Biochemist: The site on this DUF2493 domain-containing protein from Arcobacteraceae mixes arginines and lysines with aromatic rings, so a binder has to accommodate both charge and greasy surface. Our starting point is a 94-residue minibinder.

The target: MSNVAIIGSRDFKNKELLDTTMKKIKEQNDITKIISGGAKGADTIGVQWANKNNIETLVFYPDFKKHKRAYHFRNRQIVIQSDLIVAFWNGYSTGTKYTINFAKTLEKEVIVVKY

The starting binder: SLEKKLKKKYDKLDMKFVKIEVEAMKLEDEVEENKGKKKKVKKLEKRIKELQKELDKIDRKMDRLLRIMEVLGIEVSPLDLANGGLGKKSPYFN

The two are predicted to dock like this:
Amino acid sequence: MSNVAIIGSRDFKNKELLDTTMKKIKEQNDITKIISGGAKGADTIGVQWANKNNIETLVFYPDFKKHKRAYHFRNRQIVIQSDLIVAFWNGYSTGTKYTINFAKTLEKEVIVVKY
Amino acid sequence: SLEKKLKKKYDKLDMKFVKIEVEAMKLEDEVEENKGKKKKVKKLEKRIKELQKELDKIDRKMDRLLRIMEVLGIEVSPLDLANGGLGKKSPYFN
Repeated sequence: MSNVAIIGSRDFKNKELLDTTMKKIKEQNDITKIISGGAKGADTIGVQWANKNNIETLVFYPDFKKHKRAYHFRNRQIVIQSDLIVAFWNGYSTGTKYTINFAKTLEKEVIVVKY
Repeated sequence: SLEKKLKKKYDKLDMKFVKIEVEAMKLEDEVEENKGKKKKVKKLEKRIKELQKELDKIDRKMDRLLRIMEVLGIEVSPLDLANGGLGKKSPYFN
């Protein structure tokens, strides 16, 4: 049973690629929750996929009242809560790059889908 | 103590890392806002790459510190790493 994060670059729009990827992961893993950051792109498409598949979602929003660097800390909380991170990365965006790196530092399983 | 010194050094690097990361992300927003202005986009992208090189350097230093603390048996919890302060209270949670 696994909590799976779906993260990615804000310009990600390929619903079919996400659907195909996540179907394979679901076949190989019992997914308990989909973890999301609530951003546009991969985060939102991931939540839509989870809802379509009747999988519970947990969304971490940045809290700018507590932190100037709320995006940074929100992304780290996503990784902490997850057993597997699936990242749709355009190969360029900084936020997704270092979320992937943090996940690897914590020895979490990471699947990177470059687009 | 050695533990305190290593954790403080890590925290100092992490603070610098996050500051540069935020700057890079702001520039990425500017690239999106200025799509079609090829000359401006090129300048922004060059600056972003420079910041990412600096971030890679800091990231490697932080990873090295984590390895040293692991070898020395110094405990560093994932929650402390996420909260941005190994040697002090997290400003992110109570």

Structural biologist: All the structures and binding effects here are computed, and none is measured at the bench. Three binder helices and a tail loop meet the target. Each design is compared with the parent, meaning the best sequence so far.

Biochemist: What happens with D29->L/E45->H, in helices 1 and 2?

Structural biologist: Predicted affinity falls sharply. In the parent, D29 forms a salt bridge with target R10, and E45 rests against target Y92. The variant has no reliable placement. Leucine cannot keep that bridge, a plausible cost, but neither substitution is tested alone.

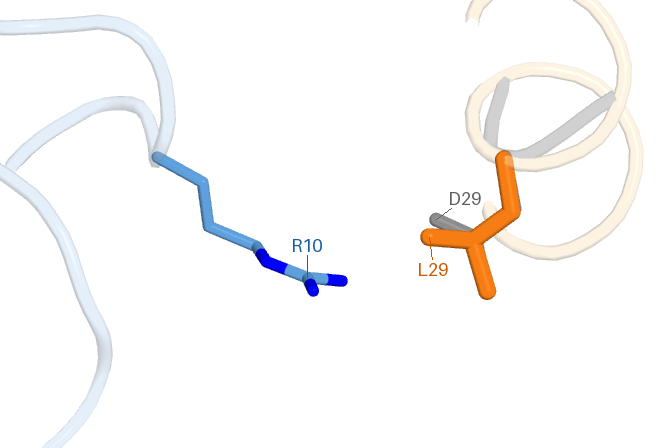
D29->L on the parent's pose beside target R10, with the old side chain gray, the new one orange and target residues blue. Throughout, dashed lines are the polar contacts of just the one model drawn; the discussion ignores those that don't recur across predictions.

Biochemist: And the charge reversal E70->K, in helix 2?

Structural biologist: Predicted affinity rises, and this becomes the parent. Neither side chain holds a steady contact with the target. In the binder's tail, Y92 moves from target H67 to R69, and F93 from target Q77 to H67, but those shifts don't clearly explain the gain.

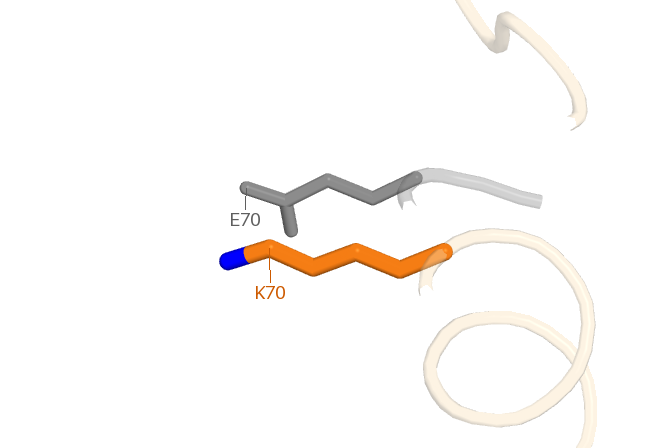
E70->K, with no target residue close enough to draw.

Biochemist: What about E21->L, in helix 1?

Structural biologist: Predicted affinity is about the same, so the parent stays. Glutamate's hydrogen bond to target H72 gives way to leucine packing against target H72, T94 and Y98, apparently an even trade.

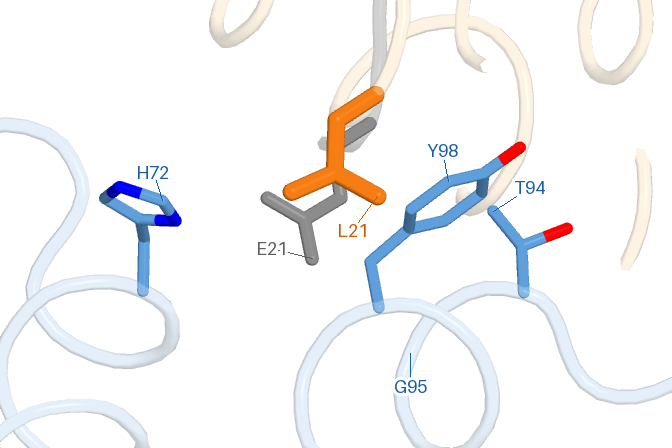
E21->L among target H72, T94, G95 and Y98.

Biochemist: How does D59->L, in helix 2, fare?

Structural biologist: It outperforms the parent in silico and is kept. Aspartate hydrogen-bonds to target N101, whereas leucine lies against both N101 and Y98, whose ring probably suits a nonpolar neighbor. The binder's tail also gains hydrogen bonds to the target backbone at K65, K66 and K68.

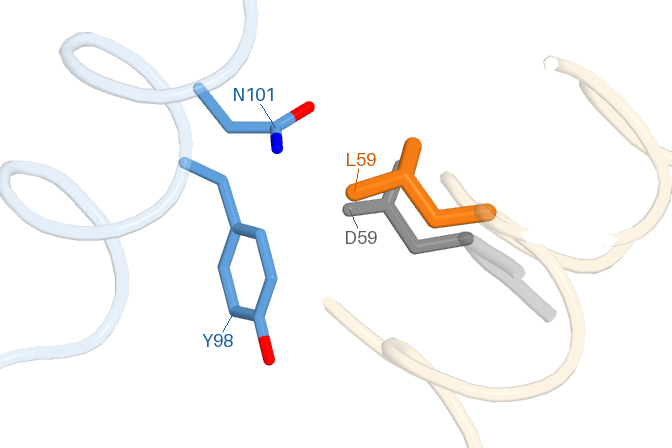
D59->L beside target Y98 and N101.

Biochemist: Take D29->N/A82->K, in helices 1 and 3.

Structural biologist: Predicted affinity is far lower, and the binding geometry is uncertain. Asparagine lacks the charge that pairs D29 with target R10, while a long, positive lysine replaces the alanine against target I80. Either could be responsible.

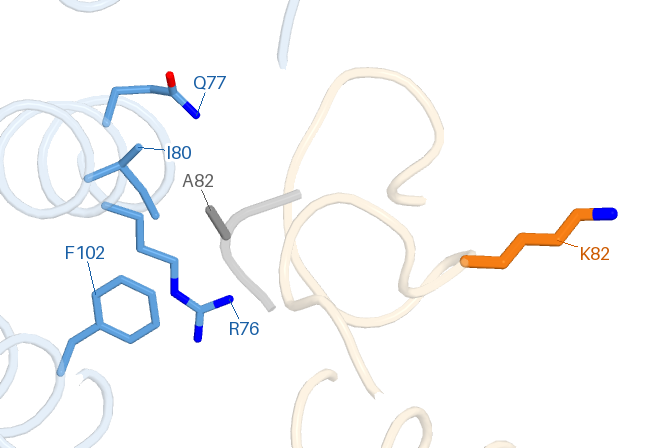
A82->K on the parent's pose, near target R76, Q77, I80 and F102.

Biochemist: What does K26->D do in helix 1?

Structural biologist: Predicted affinity decreases steeply. Neither residue contacts the target consistently here. Elsewhere, binder D14 gains a hydrogen bond to target H72, but binder M25 leaves target T94, and the tail loses backbone bonds to target K66 and K68. How the substitution would cause that is unclear.

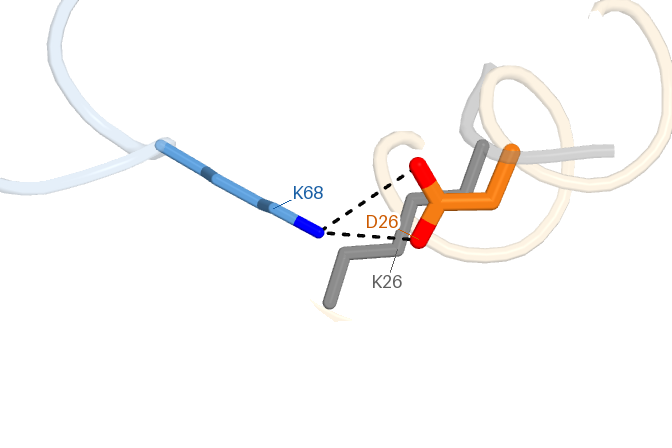
K26->D near target K68.

Biochemist: And Q52->E/Y92->R, in helix 2 and the tail?

Structural biologist: That design underperforms badly in silico, with no dependable pose. The parent's Q52 hydrogen-bonds to target T94, K97 and the backbone of target Y92, and its own backbone bonds to target Y98. Glutamate lacks the amide donor, which may disrupt this network. But binder Y92, whose backbone pairs with that of target K68, changes too.

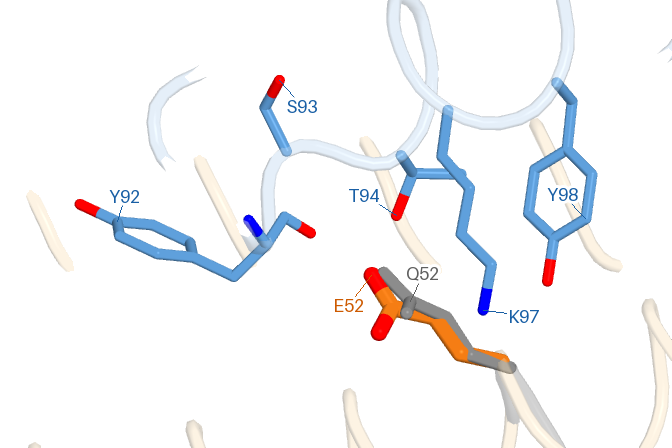
Q52->E on the parent's pose, with target Y92, S93, T94, K97 and Y98.

Biochemist: How about A24->L/F93->L, in helix 1 and the tail?

Structural biologist: Predicted affinity falls a long way, and no trustworthy complex emerges. In the parent, A24 sits against target T94, and F93 against target K66, H67 and F73. Leucine might crowd the first spot or poorly replace the ring at the second.

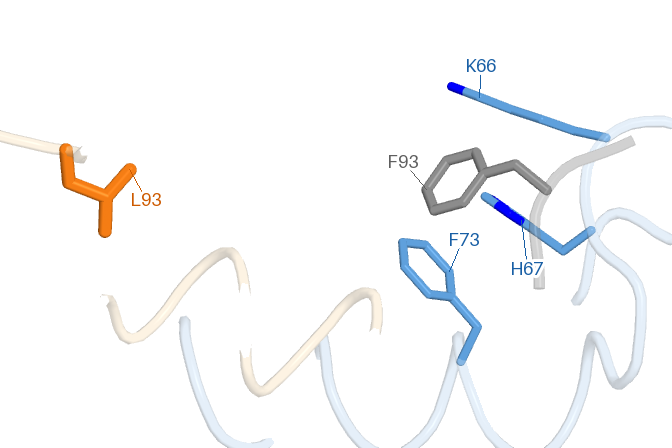
F93->L on the parent's pose, beside target K66, H67 and F73.

Biochemist: What of Q52->L/L55->Y, both in helix 2?

Structural biologist: Predicted affinity is much lower. Leucine cannot make Q52's side-chain hydrogen bonds, and tyrosine may be too bulky where L55 meets target Y98. The new contacts are too uncertain to say more.

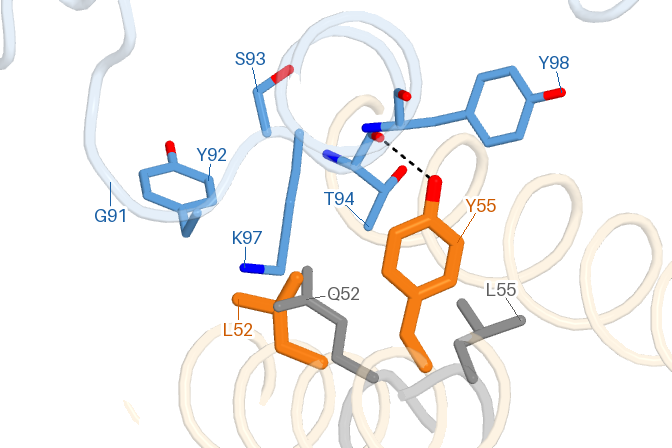
Q52->L/L55->Y near target Y92, T94, K97 and Y98.

Biochemist: And P91->D/F93->L, both in the tail?

Structural biologist: Predicted affinity decreases. P91 only grazes target K68, and aspartate only grazes target H67 and F73. L93 keeps none of phenylalanine's packing, and the tail's bonds to the target backbone at K65, K66 and K68 disappear. The ring may help seat the tail, though proline's stiffness could matter too.

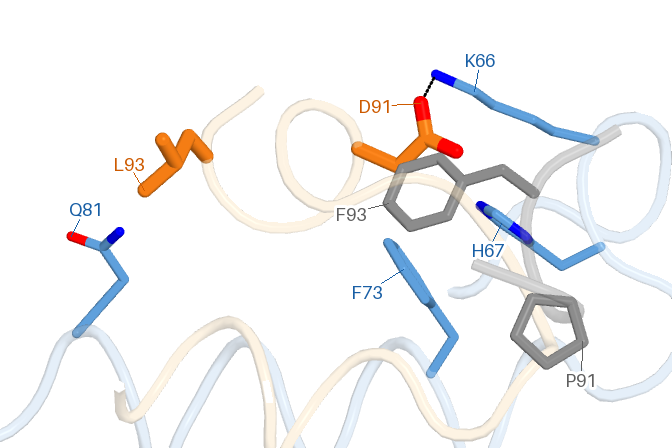
P91->D/F93->L near target K66, H67, F73 and Q81, with the parent laid onto the new pose.

Biochemist: What comes of E21->K/A82->M, in helices 1 and 3?

Structural biologist: A large fall in predicted affinity, with no convincing placement. A positive residue replaces the glutamate bonded to target H72, and a longer one replaces the alanine against target I80. Repulsion from this basic site and crowding are both possible.

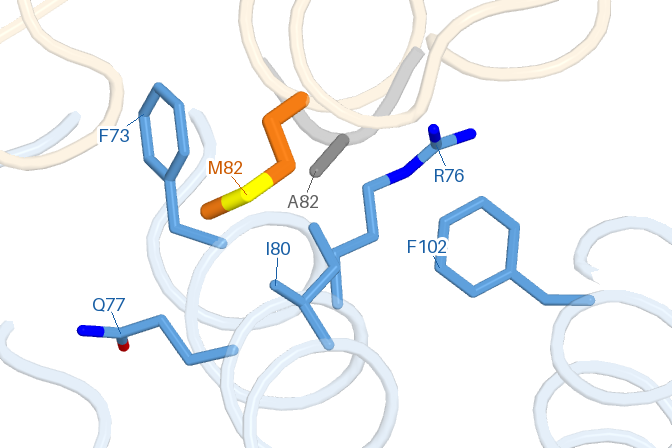
A82->M among target F73, R76, Q77, I80 and F102.

Biochemist: And L81->F by itself, in helix 3?

Structural biologist: Predicted affinity decreases greatly. L81 nestles against target F102 while its backbone hydrogen-bonds to target R76. The variant cannot be placed with confidence. Phenylalanine is hydrophobic too, so shape probably matters here.

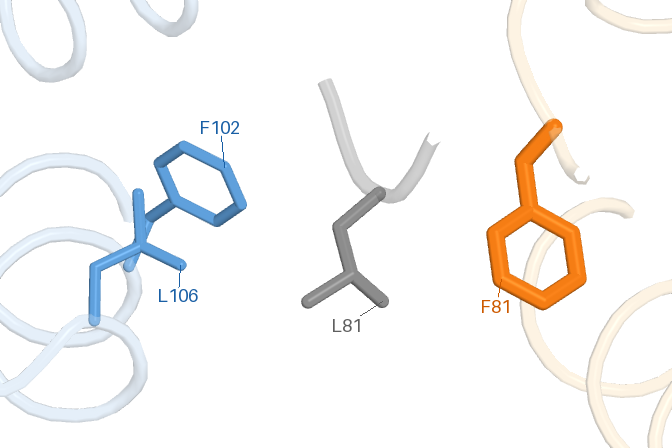
L81->F on the parent's pose, beside target F102 and L106.

Biochemist: How does M25->Y, in helix 1, compare?

Structural biologist: Predicted affinity is essentially unchanged, so methionine stays. It touches target T94, while tyrosine also reaches target Y71 and G95 and hydrogen-bonds to target N75. Binder E28 loses its contact with target S93. More contacts need not make a better design.

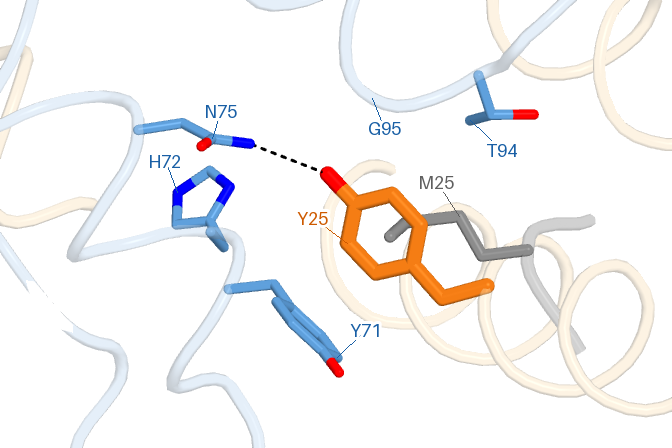
M25->Y among target Y71, H72, N75, T94 and G95.

Biochemist: What about E21->M, in the same helix?

Structural biologist: Predicted affinity holds level, and the parent stands. The hydrogen bond to target H72 is exchanged for packing with H72 and Y98. Binder A82 picks up target F102, while binder N94 loses its backbone bond to target K66.

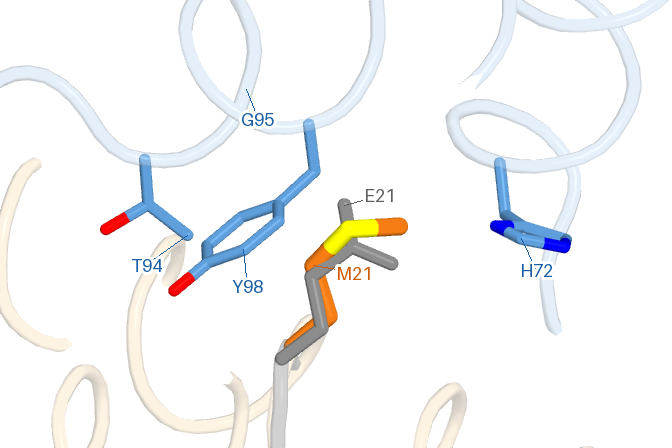
E21->M beside target H72, T94, G95 and Y98.

Biochemist: And N94->W, at the tip of the tail?

Structural biologist: It underperforms in silico. Asparagine hydrogen-bonds to the target backbone at K65 and K66, whereas tryptophan finds no lasting partner. Binder Y92 also loses its backbone bond to target K68, suggesting that the bulky ring unsettles the tail.

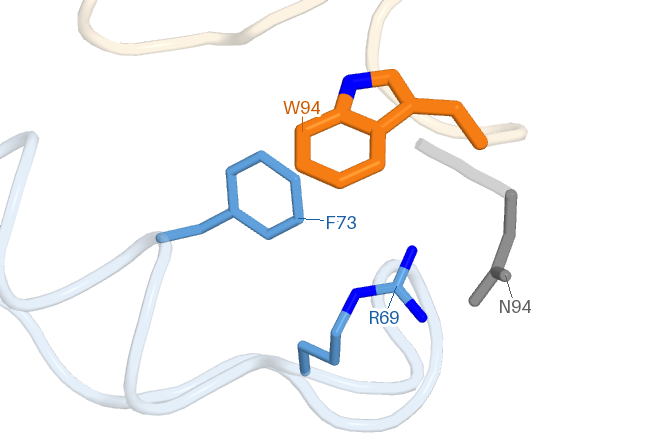
N94->W near target R69 and F73, with the parent laid onto the new pose.

Biochemist: Take D56->I/L66->H, both in helix 2.

Structural biologist: Predicted affinity is far lower, and the pose is unresolved. D56 forms a salt bridge with target K97 and a hydrogen bond with target Y98, neither possible for isoleucine's side chain. L66 merely brushes target T105, so losing aspartate is the likelier cause, though it isn't isolated.

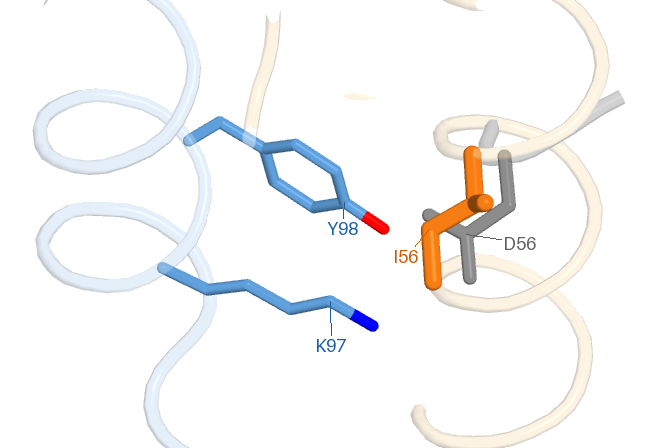
D56->I on the parent's pose, beside target K97 and Y98.

Biochemist: What does L81->A do in helix 3?

Structural biologist: Predicted affinity falls heavily, again without a reliable pose. Alanine is probably too short to replace leucine against target F102. Since phenylalanine also fares poorly, this spot seems to need a particular size and shape.

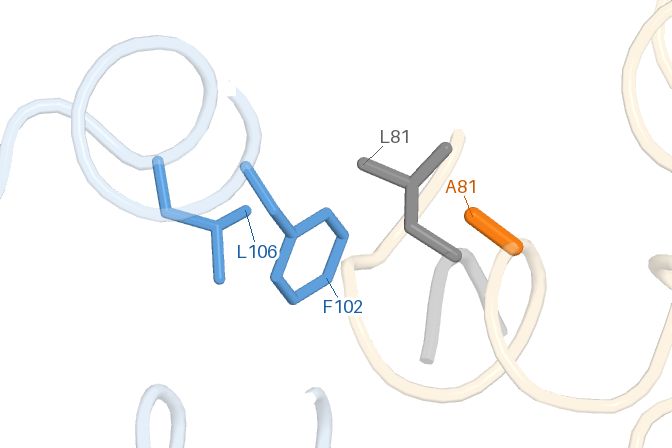
L81->A on the parent's pose, near target F102 and L106.

Biochemist: And D63->N/L79->Q, in helices 2 and 3?

Structural biologist: Predicted affinity increases, and both carry forward. Residue 63 skims target T105 before and after. L79 has no regular partner, while glutamine lightly touches target Q77 and I80. The backbone of binder P91 gains a hydrogen bond to target K68. These modest changes don't single out either substitution.

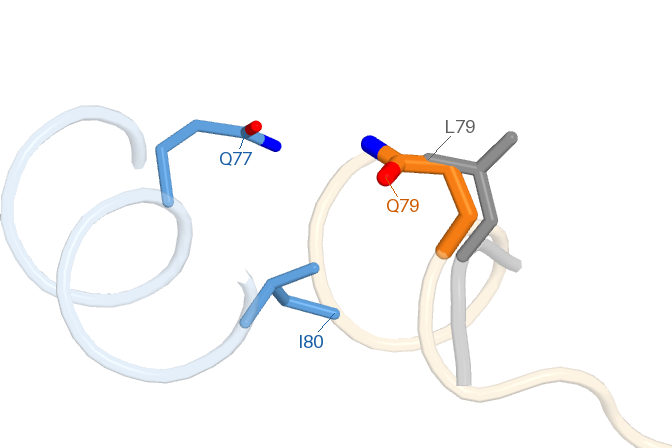
L79->Q beside target Q77 and I80.

Biochemist: What happens with E21->M/K26->D, together in helix 1?

Structural biologist: Predicted affinity is higher, and both are kept. Methionine trades the hydrogen bond to target H72 for packing against H72, T94 and Y98. D26 forms a salt bridge with target K68, where lysine has no stable contact. Binder F17 gains target H72, V18 shifts from target H72 to F73, and V22 gains target H67, while binder M25 and P78 leave target T94 and L106, respectively.

Separately, E21->M is neutral and K26->D is strongly unfavorable. This parent also carries D63->N/L79->Q, so the reversal could reflect the pairing, that background, or both.

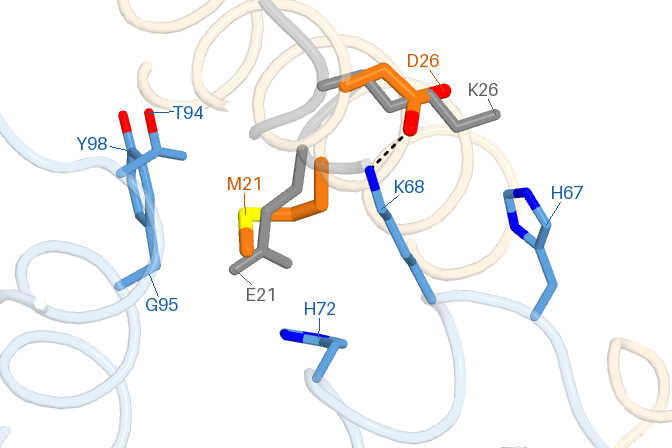
E21->M/K26->D with target H67, K68, H72, T94, G95 and Y98.

Biochemist: Which design comes out best overall?

Structural biologist: That one, with predicted affinity far higher than the start's and a confidently modelled interface. It carries E21->M/K26->D/D59->L/D63->N/E70->K/L79->Q.

Its sequence: SLEKKLKKKYDKLDMKFVKIMVEAMDLEDEVEENKGKKKKVKKLEKRIKELQKELDKILRKMNRLLRIMKVLGIEVSPQDLANGGLGKKSPYFN

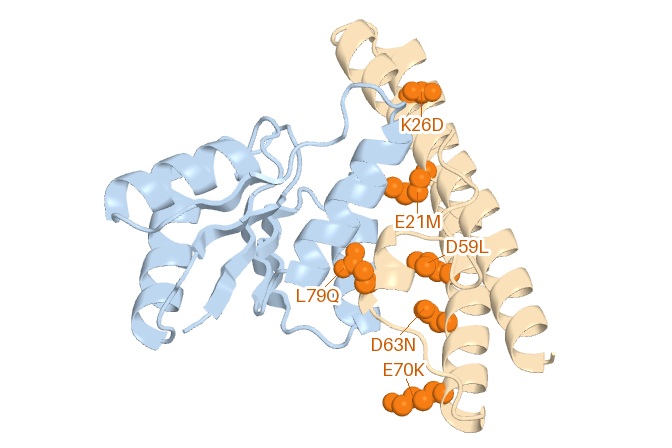
The whole final complex, with the target pale blue, the binder pale orange and side chains that differ from the start as orange spheres.

Biochemist: So what does this target want from a binder?

Structural biologist: The predictions favor nonpolar packing surrounded by well-placed acids. Binder F17, M21, L55 and L59 cover target Y98 and its neighbors, L81 fits against target F102, and the tail's aromatic Y92 and F93 meet target F73. Among the acids, D14 pairs with target R76, D29 with target R10 and K68, and D56 with target K97. D26 also reaches target K68, but is favored only alongside the other final substitutions. Binder E28 and Q52 supply hydrogen bonds around target T94.

The predictions argue against swapping L81 for a ring or a methyl group, and against tryptophan at the tail's tip. Less certainly, because the evidence comes from paired substitutions, they favor keeping binder positions 29 and 56 acidic, 52 an amide, 93 aromatic, and 24 and 82 small.